Engineering an antibody Fv against a retrotransposon gag domain protein

The target is a retrotransposon gag domain-containing protein from Nymphaea colorata, possibly a single domain of it. Its binding site spans helices and neighbouring loops, mixing hydrophobic and charged side chains. None of these binders has been made or assayed, so all structures and binding effects are predictions.

Target sequence: MLTRKLQLYHKQDKHVIEYVSGFKAICDELAAIEKPLGDNDKVFWLVNGLGPRYELFMTSILKLPVPSYLDVVSLLQGHEKIKDLHAGETRLNNQMAFFTQ

Starting Fv: VH: QVQLVQSGAEVKKPGASVKVSCKASGYTFTSYYIHWVRQAPGQGLEWMGYIFPRYAFSKYNEKFRGKATMTSDTSASTAYMELSSLRSDDTAVYYCARGSGGTPGLAYWGQGTTVTVSS VL: DIVMTQSPSTLSASVGDRVTITCKASQDIDDYVAWYQQKPGKAPKLLISDASSLQSGVPSRFSGSGSGTEFTLTISSLQPDDFATYFCQQYEDWPLTFGQGTKLEIK

Predicted complex (target, then binder):
């Protein structure tokens, strides 16, 4: 069930810190049964669990070259911080510029 | 110009399988999700799941887990959906679709593949 | 699963009329709503995303509004090309879900 647990893990209303912490716990469980995720696989699964409203963020992250897992965690935290500071269309435009540079 | 071109209509007996294809062009196939949506006759739209071709990873609506299998062939820029153990209530039009890449929403759709299951 | 409930199921109207179609979500989905138009035998066409953002190439007589749990699609002056079925769709959470549809018919 660990693979299904990973596939069903998603952020929903969690703050990004809680989401990343829970994701790390699943990764640690996989490592304990000798099926550790590589860095690129961590990136994929982390962004996959974000939810459909993050499709633009996910698309930008998953284009080659894929950033490291730690960089993606930082980008996600930055994405959420910018979103928290602003509402509306300006936030979306700034978010797009940030991730596409 | 983004295009999604699907395979032709299929008529199947109960218990059979069908594999629907969705050939993509006009963009980098491996960089975008391909969603599958069905529409039963006279009914609304129902999301079945997606595939992300670069990693061959799929997420399914739980309703279709075990019924549908989503795969892709990156060398052919083609996504596939296989339906197993067909029943009459699997009769529907099946669409593949892709998001816009700039705003959320399914901006690009295949023409649909009609699958008819009759006893 | 988030349930999207559209009303009305069928709407009869004349060319030139202003029409409004509503969609109610079973939970707060912020503005994560898309609207689609579908004509018989054709795939859906994306009209609006993020509740109110009009897609490129969609006529300005189409508009969307709402947030939270209630959303509307408005056509300010119906044209003959607008008689179709309309669907709302949420993308707040998996699985993606659609409203049951509103058929807009000529009166």
């Amino acid at each position: 069930m660990l693979t299904r647990k990973l596939q069903l893990y998603h952020k929903q209303d969690k703050h990004v810190i809680e989401y990343v912490s829970g994701f790390k716990a699943i990764c640690d469980e996989l490592a304990a049964i000798e099926k550790p995720l590589g860095d690129n696989d961590k990136v994929f699964w982390l962004v996959n669990g974000l939810g459909p409203r993050y499709e633009l963020f996910m698309t930008s992250i998953l284009k080659l070259p894929v950033p490291s897992y730690l960089d993606v965690v930082s980008l996600l935290q930055g994405h959420e911080k910018i979103k928290d500071l602003h509402a509306g269309e300006t936030r979306l435009n700034n978010q797009m510029a940030f991730f596409t540079q | 110009q983004v295009q999604l071109v699907q395979s032709g209509a299929e008529v199947k007996k109960p218990g059979a399988s069908v594999k629907v294809s969705c050939k993509a062009s006009g963009y980098t196939f491996t960089s975008y999700y391909i969603h599958w949506v069905r529409q039963a006759p006279g009914q609304g739209l129902e999301w079945m799941g997606y595939i992300f071709p670069r990693y061959a990873f799929s997420k399914y609506n739980e309703k279709f887990r075990g019924k549908a299998t989503m795969t892709s062939d990156t060398s052919a820029s083609t996504a596939y959906m296989e339906l197993s153990s067909l029943r009459s209530d699997d009769t529907a039009v099946y669409y593949c679709a892709r998001g816009s890449g700039g705003t959320p929403g399914l901006a690009y759709w295949g023409q649909g593949t009609t699958v008819t299951v009759s006893s | 699963d988030i349930v999207m409930t559209q009303s009305p199921s069928t709407l009869s109207a004349s060319v030139g009329d202003r029409v409004t179609i509503t969609c109610k979500a079973s939970q707060d989905i912020d503005d994560y709503v898309a609207w689609y138009q579908q004509k018989p035998g054709k795939a859906p066409k994306l009209l609006i995303s993020d509740a109110s953002s009009l897609q490129s190439g969609v006529p300005s007589r189409f508009s969307g509004s709402g947030s939270g749990t209630e959303f509307t699609l408005t056509i300010s002056s119906l044209q003959p090309d607008d008689f179709a079925t309309y669907f709302c769709q949420q993308y707040e959470d998996w699985p993606l879900t659609f409203g049951q549809g509103t058929k807009l018919e000529i009166k």

Binder residues are marked HC (heavy chain) or LC (light chain), and unmarked residues belong to the target. Numbering is sequential along each chain rather than by an antibody scheme.

In the starting model, CDR-H2 meets Phe44, Asn48, Leu62 and Leu64, while CDR-H1 touches Met58. CDR-L3 lies along Gly51, Pro52 and Arg53 and reaches Gln12. Each mutant is built from and compared with the running best, initially this Fv.

Mutant 1. HC H35W/R54S replaces a histidine that grazes Glu55 and an arginine that rests on Leu64 and hydrogen-bonds to the Leu62 backbone. The mutant underperforms in silico and is dropped. No reliable pose emerges to explain why, though tryptophan may be too bulky beside Glu55.

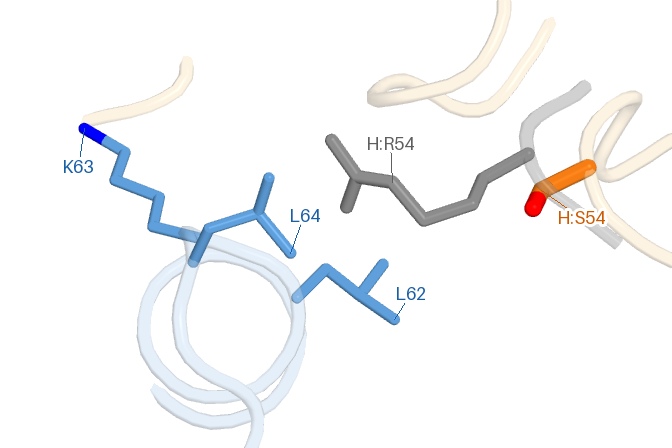
HC R54S near Leu62, Lys63 and Leu64, with the old side chain gray, the new one orange and target residues blue. In every panel, a dashed line is a polar contact in that particular model; the text follows the consensus of the predictions, so the two can differ.

Mutant 2. HC S31G/LC W94L removes a serine at the edge of Thr59 and Lys63 and a tryptophan lying against Gly51 and Pro52. The pair is predicted to be deleterious and is discarded. Its placement is uncertain, but aromatic rings stack well on proline, and leucine may be a poor substitute.

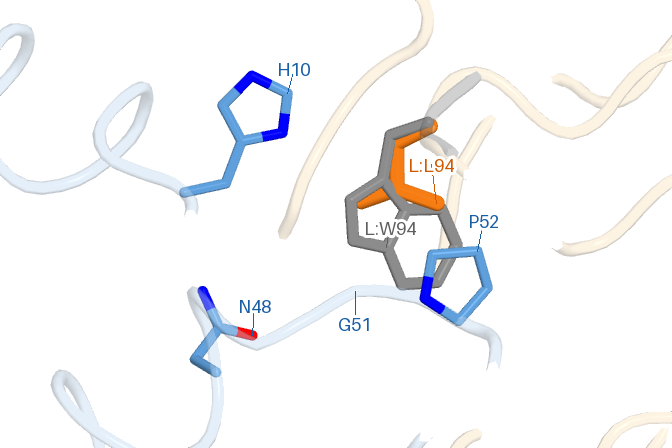
LC W94L, overlaid on the earlier design's pose, near Gly51 and Pro52.

Mutant 3. LC D93F/W94V changes the same tryptophan and the adjacent aspartate, which packs against and hydrogen-bonds to Gln12. These mutations are expected to reduce affinity, so the starting Fv stays. The complex again cannot be modelled with confidence; losing either the ring over Pro52 or the hydrogen bond could be responsible.

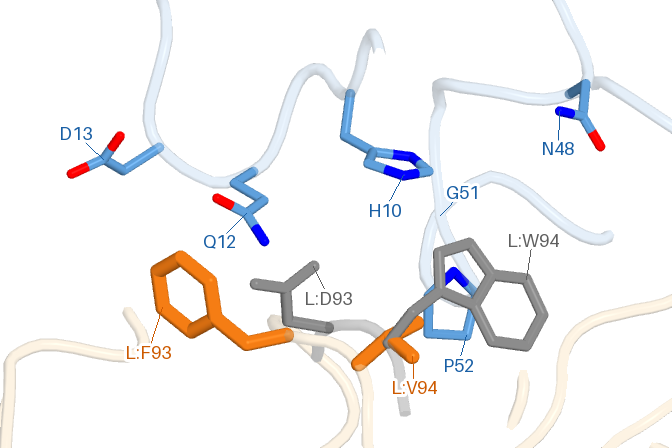
LC D93F/W94V with Gln12, Gly51 and Pro52.

Mutant 4. HC G99I/LC W94Y alters a CDR-H3 glycine that scarcely reaches Glu55, along with the tryptophan on Gly51 and Pro52. It outperforms the start in silico by a wide margin and becomes the running best. HC Ile99 packs against Glu55 and Leu56, HC His35 settles onto Glu55, and LC Tyr94 keeps the tryptophan's partners. Isoleucine probably fills empty space while tyrosine preserves an aromatic face.

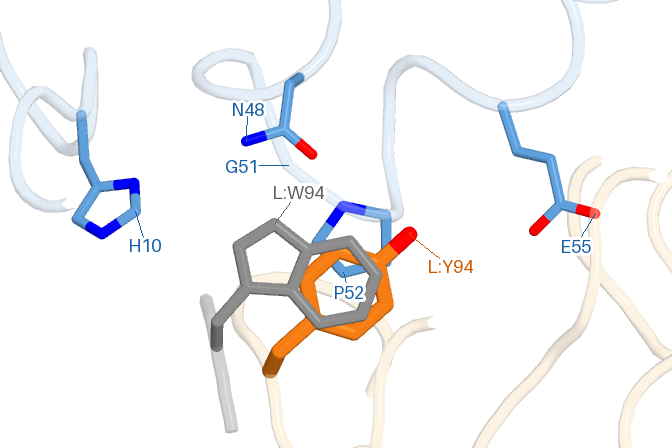
LC W94Y with Gly51, Pro52 and Glu55.

Mutant 5. HC F57Y/LC Y94W adds a hydroxyl to the ring touching Phe44 and Asn48 and restores tryptophan over Gly51 and Pro52. The combination is predicted to be neutral and is not kept. HC Tyr57 additionally reaches Trp45, LC Trp94 covers the same residues as tyrosine, and HC His35 loses its packing on Glu55. This suggests that the preceding gain comes mainly from HC Ile99.

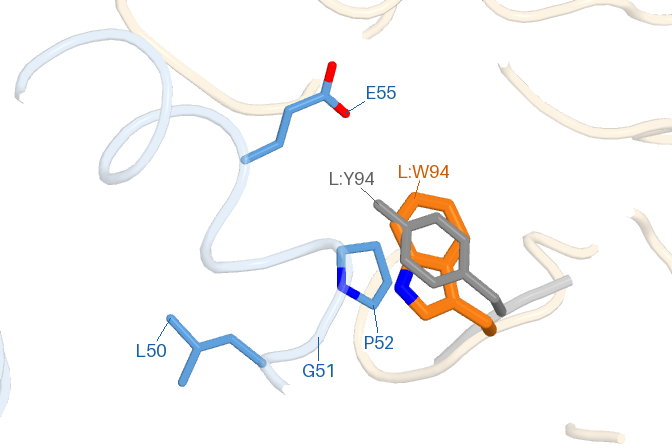
LC Y94W beside Leu50, Gly51 and Pro52.

Mutant 6. LC D30Q/L96W replaces an aspartate with no persistent target contact and a leucine resting on Pro52. The mutant is predicted to bind far more weakly and is rejected. It yields no dependable pose. Since only the leucine is in steady contact, crowding by tryptophan near Pro52 is the likelier cause.

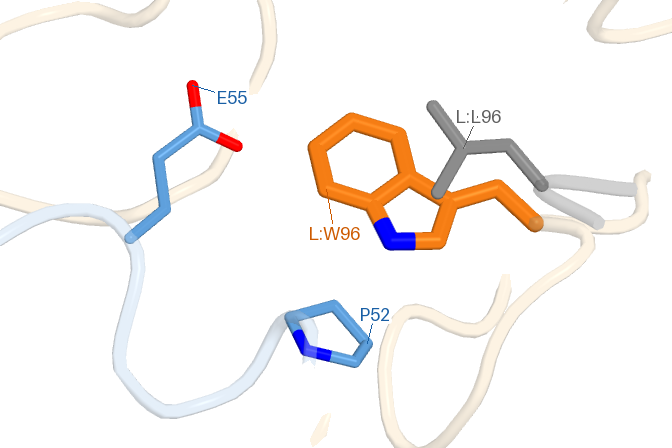
LC L96W beside Pro52 and Glu55.

Mutant 7. HC I99L/LC Y94K reshapes the side chain on Glu55 and Leu56 and exchanges the ring on Gly51 and Pro52 for a flexible cation. The pair is expected to hurt and is set aside. HC Leu99 retains both partners, but LC Lys94 holds only Pro52, and LC Tyr32 loses its hydrogen bond to Lys83. Lysine probably covers this loop less well than a flat ring, although leucine's different branching may also count.

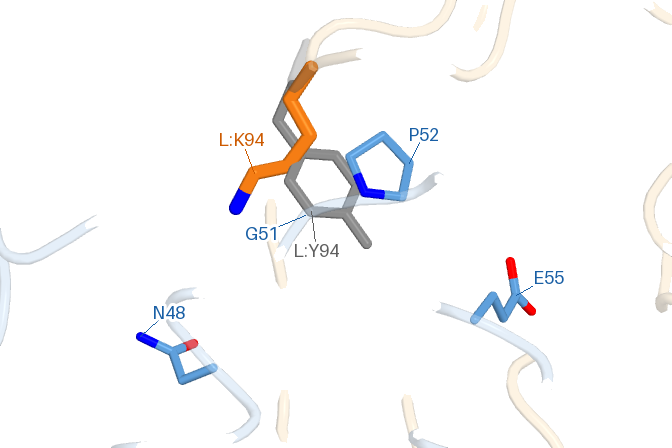
LC Y94K near Asn48, Gly51 and Pro52.

Mutant 8. HC Y33F/G101E removes the hydroxyl from a CDR-H1 tyrosine on Glu55 and Met58 and replaces a glycine that brushes Leu56. Predicted to be beneficial, both mutations enter the running best. HC Phe33 adds a contact with Thr59 as HC Tyr32 loses one, while HC Glu101 remains peripheral. A less polar ring may suit the surface around Met58, but the two effects cannot be separated.

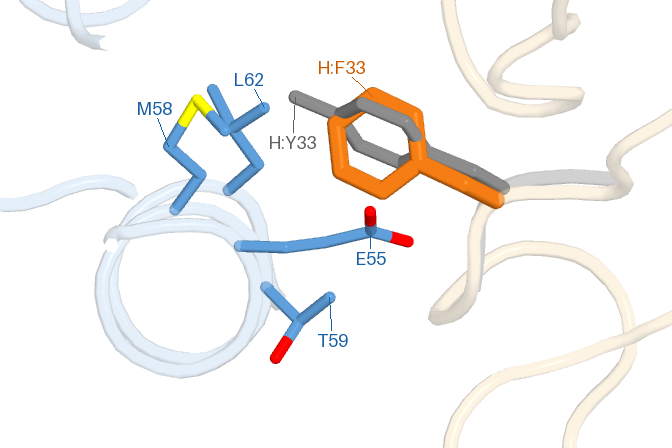
HC Y33F with Glu55, Met58 and Thr59.

Mutant 9. HC F57Y/LC S53T changes a phenylalanine now touching Phe44 and Leu62 and a CDR-L2 serine with no lasting contact. Predicted affinity is about the same, and the running best stands. HC Tyr57 keeps Phe44 and trades Leu62 packing for a hydrogen bond to Asn48, perhaps an even exchange. LC Thr53 stays unengaged.

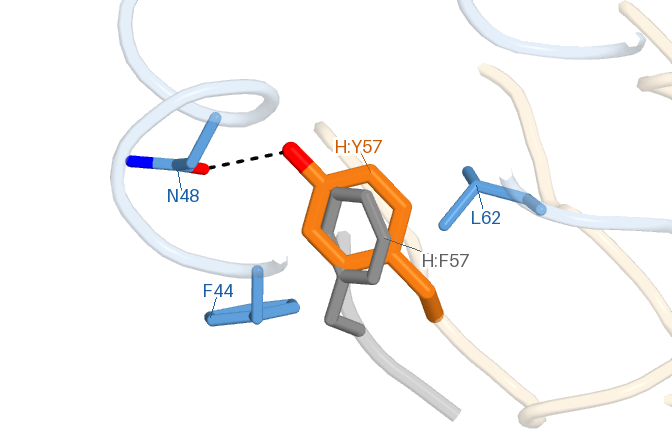
HC F57Y with Phe44, Asn48 and Leu62.

Mutant 10. HC R54F/LC E92Y replaces the arginine on Leu64 and the Leu62 backbone, and a glutamate that forms a salt bridge with Arg53 but sits near the like-charged Asp13. The mutant is predicted to bind more tightly and becomes the running best. HC Phe54 spreads across Leu62, Lys63, Leu64 and Val66. LC Tyr92 hydrogen-bonds to Asp13 and meets Arg53 through packing and a backbone hydrogen bond. Relief of charge repulsion plausibly outweighs the lost salt bridge, though either mutation could contribute.

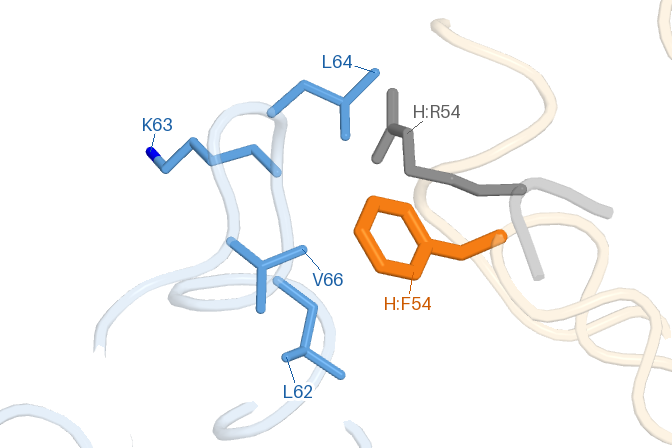
HC R54F with Leu62, Lys63, Leu64 and Val66.

Mutant 11. HC F54S/LC Y32F removes that new ring from the Leu62 to Val66 loop and takes the hydroxyl off a tyrosine lying on Arg53. It performs comparably in silico and is not adopted. HC Ser54 makes no stable contact, while LC Phe32 stays on Arg53. The HC Phe54 ring thus appears dispensable, perhaps because HC Phe33 gains packing on Thr59 and Leu62, and HC Phe52 on Thr59.

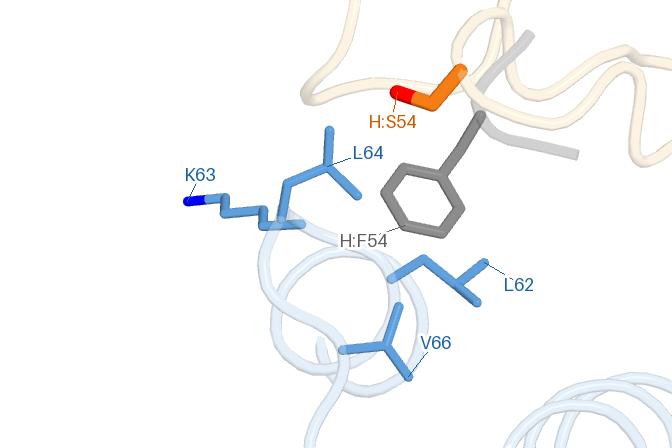
HC F54S beside Leu62, Lys63, Leu64 and Val66.

Mutant 12. HC I99N/LC Y92N substitutes asparagine for both the isoleucine on Glu55 and Leu56 and the tyrosine linking Asp13 and Arg53. The change is expected to reduce affinity and is discarded. Both asparagines only skim the target, and the bond to Asp13 disappears. A short polar side chain probably fills too little space at one or both sites.

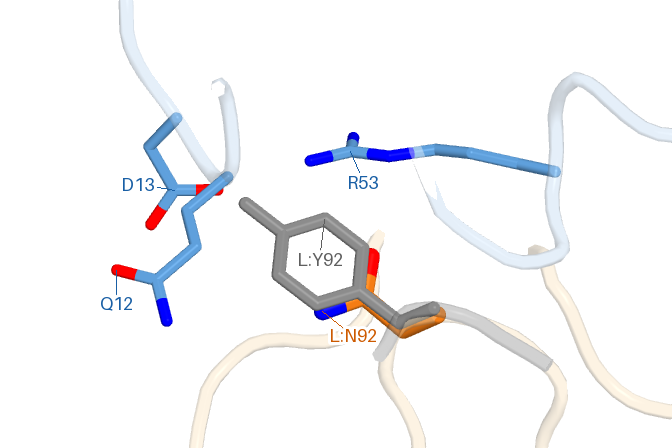
LC Y92N with Gln12, Asp13 and Arg53.

Mutant 13. HC F54W/E101R enlarges the ring on the Leu62 to Val66 loop and reverses the charge of a residue grazing Leu56. The mutant underperforms in silico, leaving the running best unchanged. HC Trp54 makes only glancing contact with Leu62, and HC Arg101 remains marginal. Tryptophan may fit the loop poorly, although an electrostatic penalty from arginine is also possible.

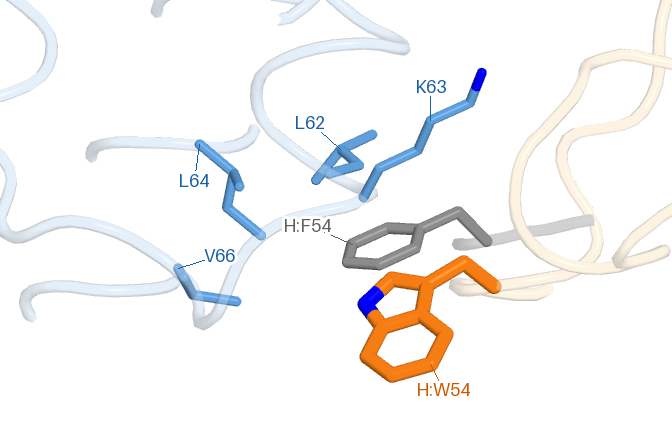
HC F54W near Leu62, Lys63, Leu64 and Val66.

Mutant 14. HC F54R/LC Y92F restores arginine in place of the ring on that loop and deletes the hydroxyl of the tyrosine engaging Asp13 and Arg53. The pair is predicted to be deleterious and is dropped. HC Arg54 packs only against Leu64, and LC Phe92 keeps its Arg53 contacts but loses Asp13. Since serine appears tolerated at HC position 54, the missing hydrogen bond is the stronger suspect.

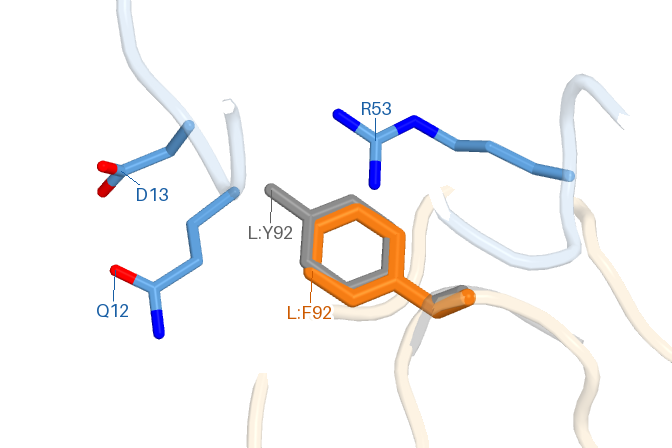
LC Y92F beside Gln12, Asp13 and Arg53.

Mutant 15. HC F54K/LC Y94F replaces the ring on the Leu62 to Val66 loop and the tyrosine over Gly51 and Pro52. Little change in affinity is expected, and neither mutation is retained. HC Lys54 hydrogen-bonds to the Lys63 backbone, possibly offsetting lost packing. LC Phe94 keeps both partners, suggesting that the ring matters more there than the hydroxyl.

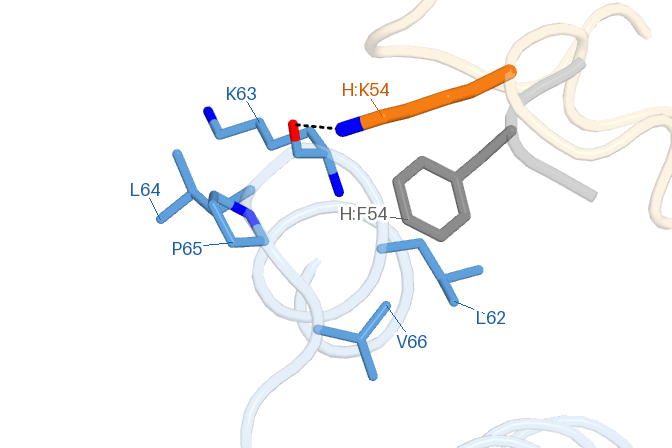
HC F54K with target residues Leu62 through Val66.

Mutant 16. HC F33Y/I99T returns a hydroxyl to the ring on Glu55 and Met58 and shortens the side chain on Glu55 and Leu56. This mutant is predicted to bind more weakly and is rejected. HC Tyr33 loses Met58, HC Thr99 hardly reaches either partner, and HC His35 no longer packs against Glu55. Both mutations add polarity where the helix seems to prefer nonpolar packing.

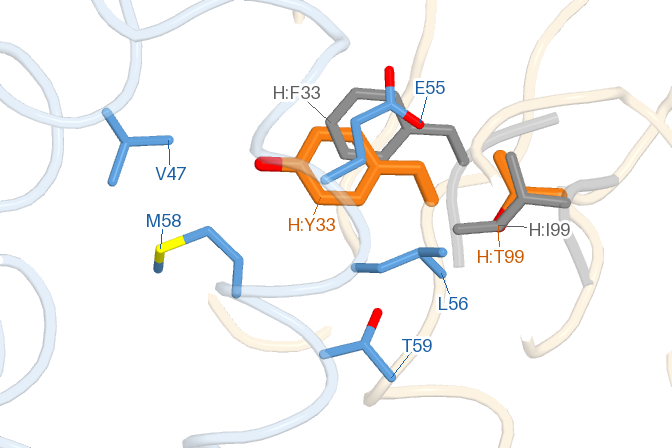
HC F33Y/I99T with Glu55, Leu56, Met58 and Thr59.

Mutant 17. HC F54W/P104Y changes the ring on the Leu62 to Val66 loop and a CDR-H3 proline resting on Arg53. The combination is expected to hurt substantially and is not kept. HC Trp54 touches Leu62 and Pro67, while HC Tyr104 contacts Arg53, Glu55 and Leu56 and hydrogen-bonds to the Arg53 backbone. However, LC Tyr91 loses its backbone bond to Arg53, and HC His35 and HC Tyr55 lose packing. The new bulk may displace interactions worth more than those it creates.

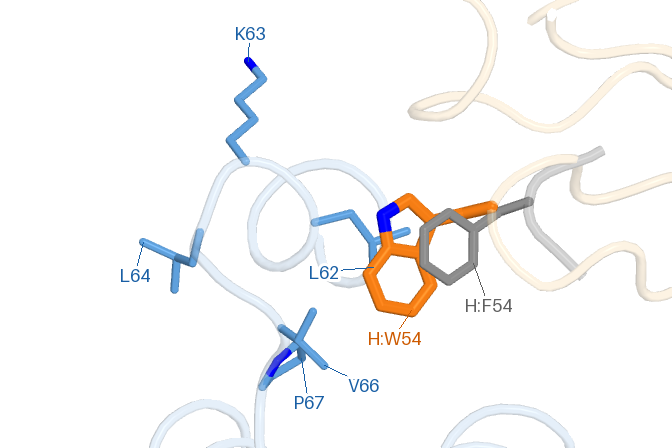
HC F54W near Leu62, Leu64, Val66 and Pro67.

The best design overall is mutant 10, which carries HC Y33F/R54F/G99I/G101E and LC E92Y/W94Y. It far outperforms the starting Fv in silico, and its interface is modelled with confidence.

Final Fv: VH: QVQLVQSGAEVKKPGASVKVSCKASGYTFTSYFIHWVRQAPGQGLEWMGYIFPFYAFSKYNEKFRGKATMTSDTSASTAYMELSSLRSDDTAVYYCARISEGTPGLAYWGQGTTVTVSS VL: DIVMTQSPSTLSASVGDRVTITCKASQDIDDYVAWYQQKPGKAPKLLISDASSLQSGVPSRFSGSGSGTEFTLTISSLQPDDFATYFCQQYYDYPLTFGQGTKLEIK

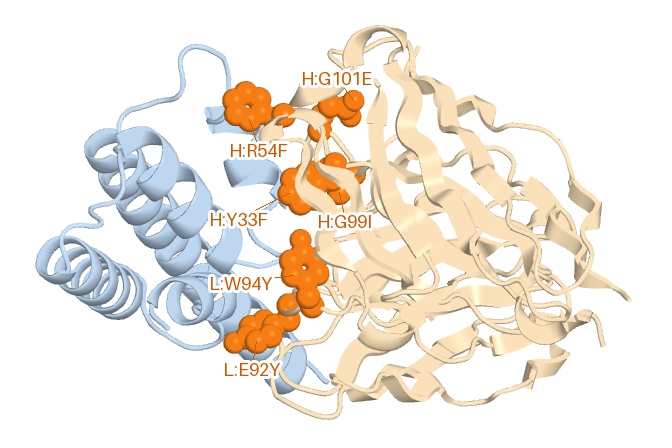
The whole final complex, with the target pale blue, the binder pale orange and side chains that differ from the start as orange spheres.

Against this target, the predictions favor nonpolar packing along the helix from Glu55 to Thr59, chiefly isoleucine at HC position 99, with phenylalanine at HC position 33. At the Gly51 to Arg53 loop, they favor an aromatic ring at LC position 94 and tyrosine at LC position 92, which can both pack against Arg53 and hydrogen-bond to Asp13. HC Phe52, HC Tyr55 and HC Phe57 cover Phe44 and Leu62. HC position 54 is more permissive, with phenylalanine, serine and lysine all appearing in comparable designs.

The predictions also favor preserving the backbone bond between LC Tyr91 and Arg53. They disfavor large rings in place of HC His35, HC Pro104 or LC Leu96, tryptophan at HC position 54, nonaromatic residues at LC position 94, and short polar residues at HC position 99 or LC position 92. Because every mutant changes two residues, these single-position preferences remain inferences.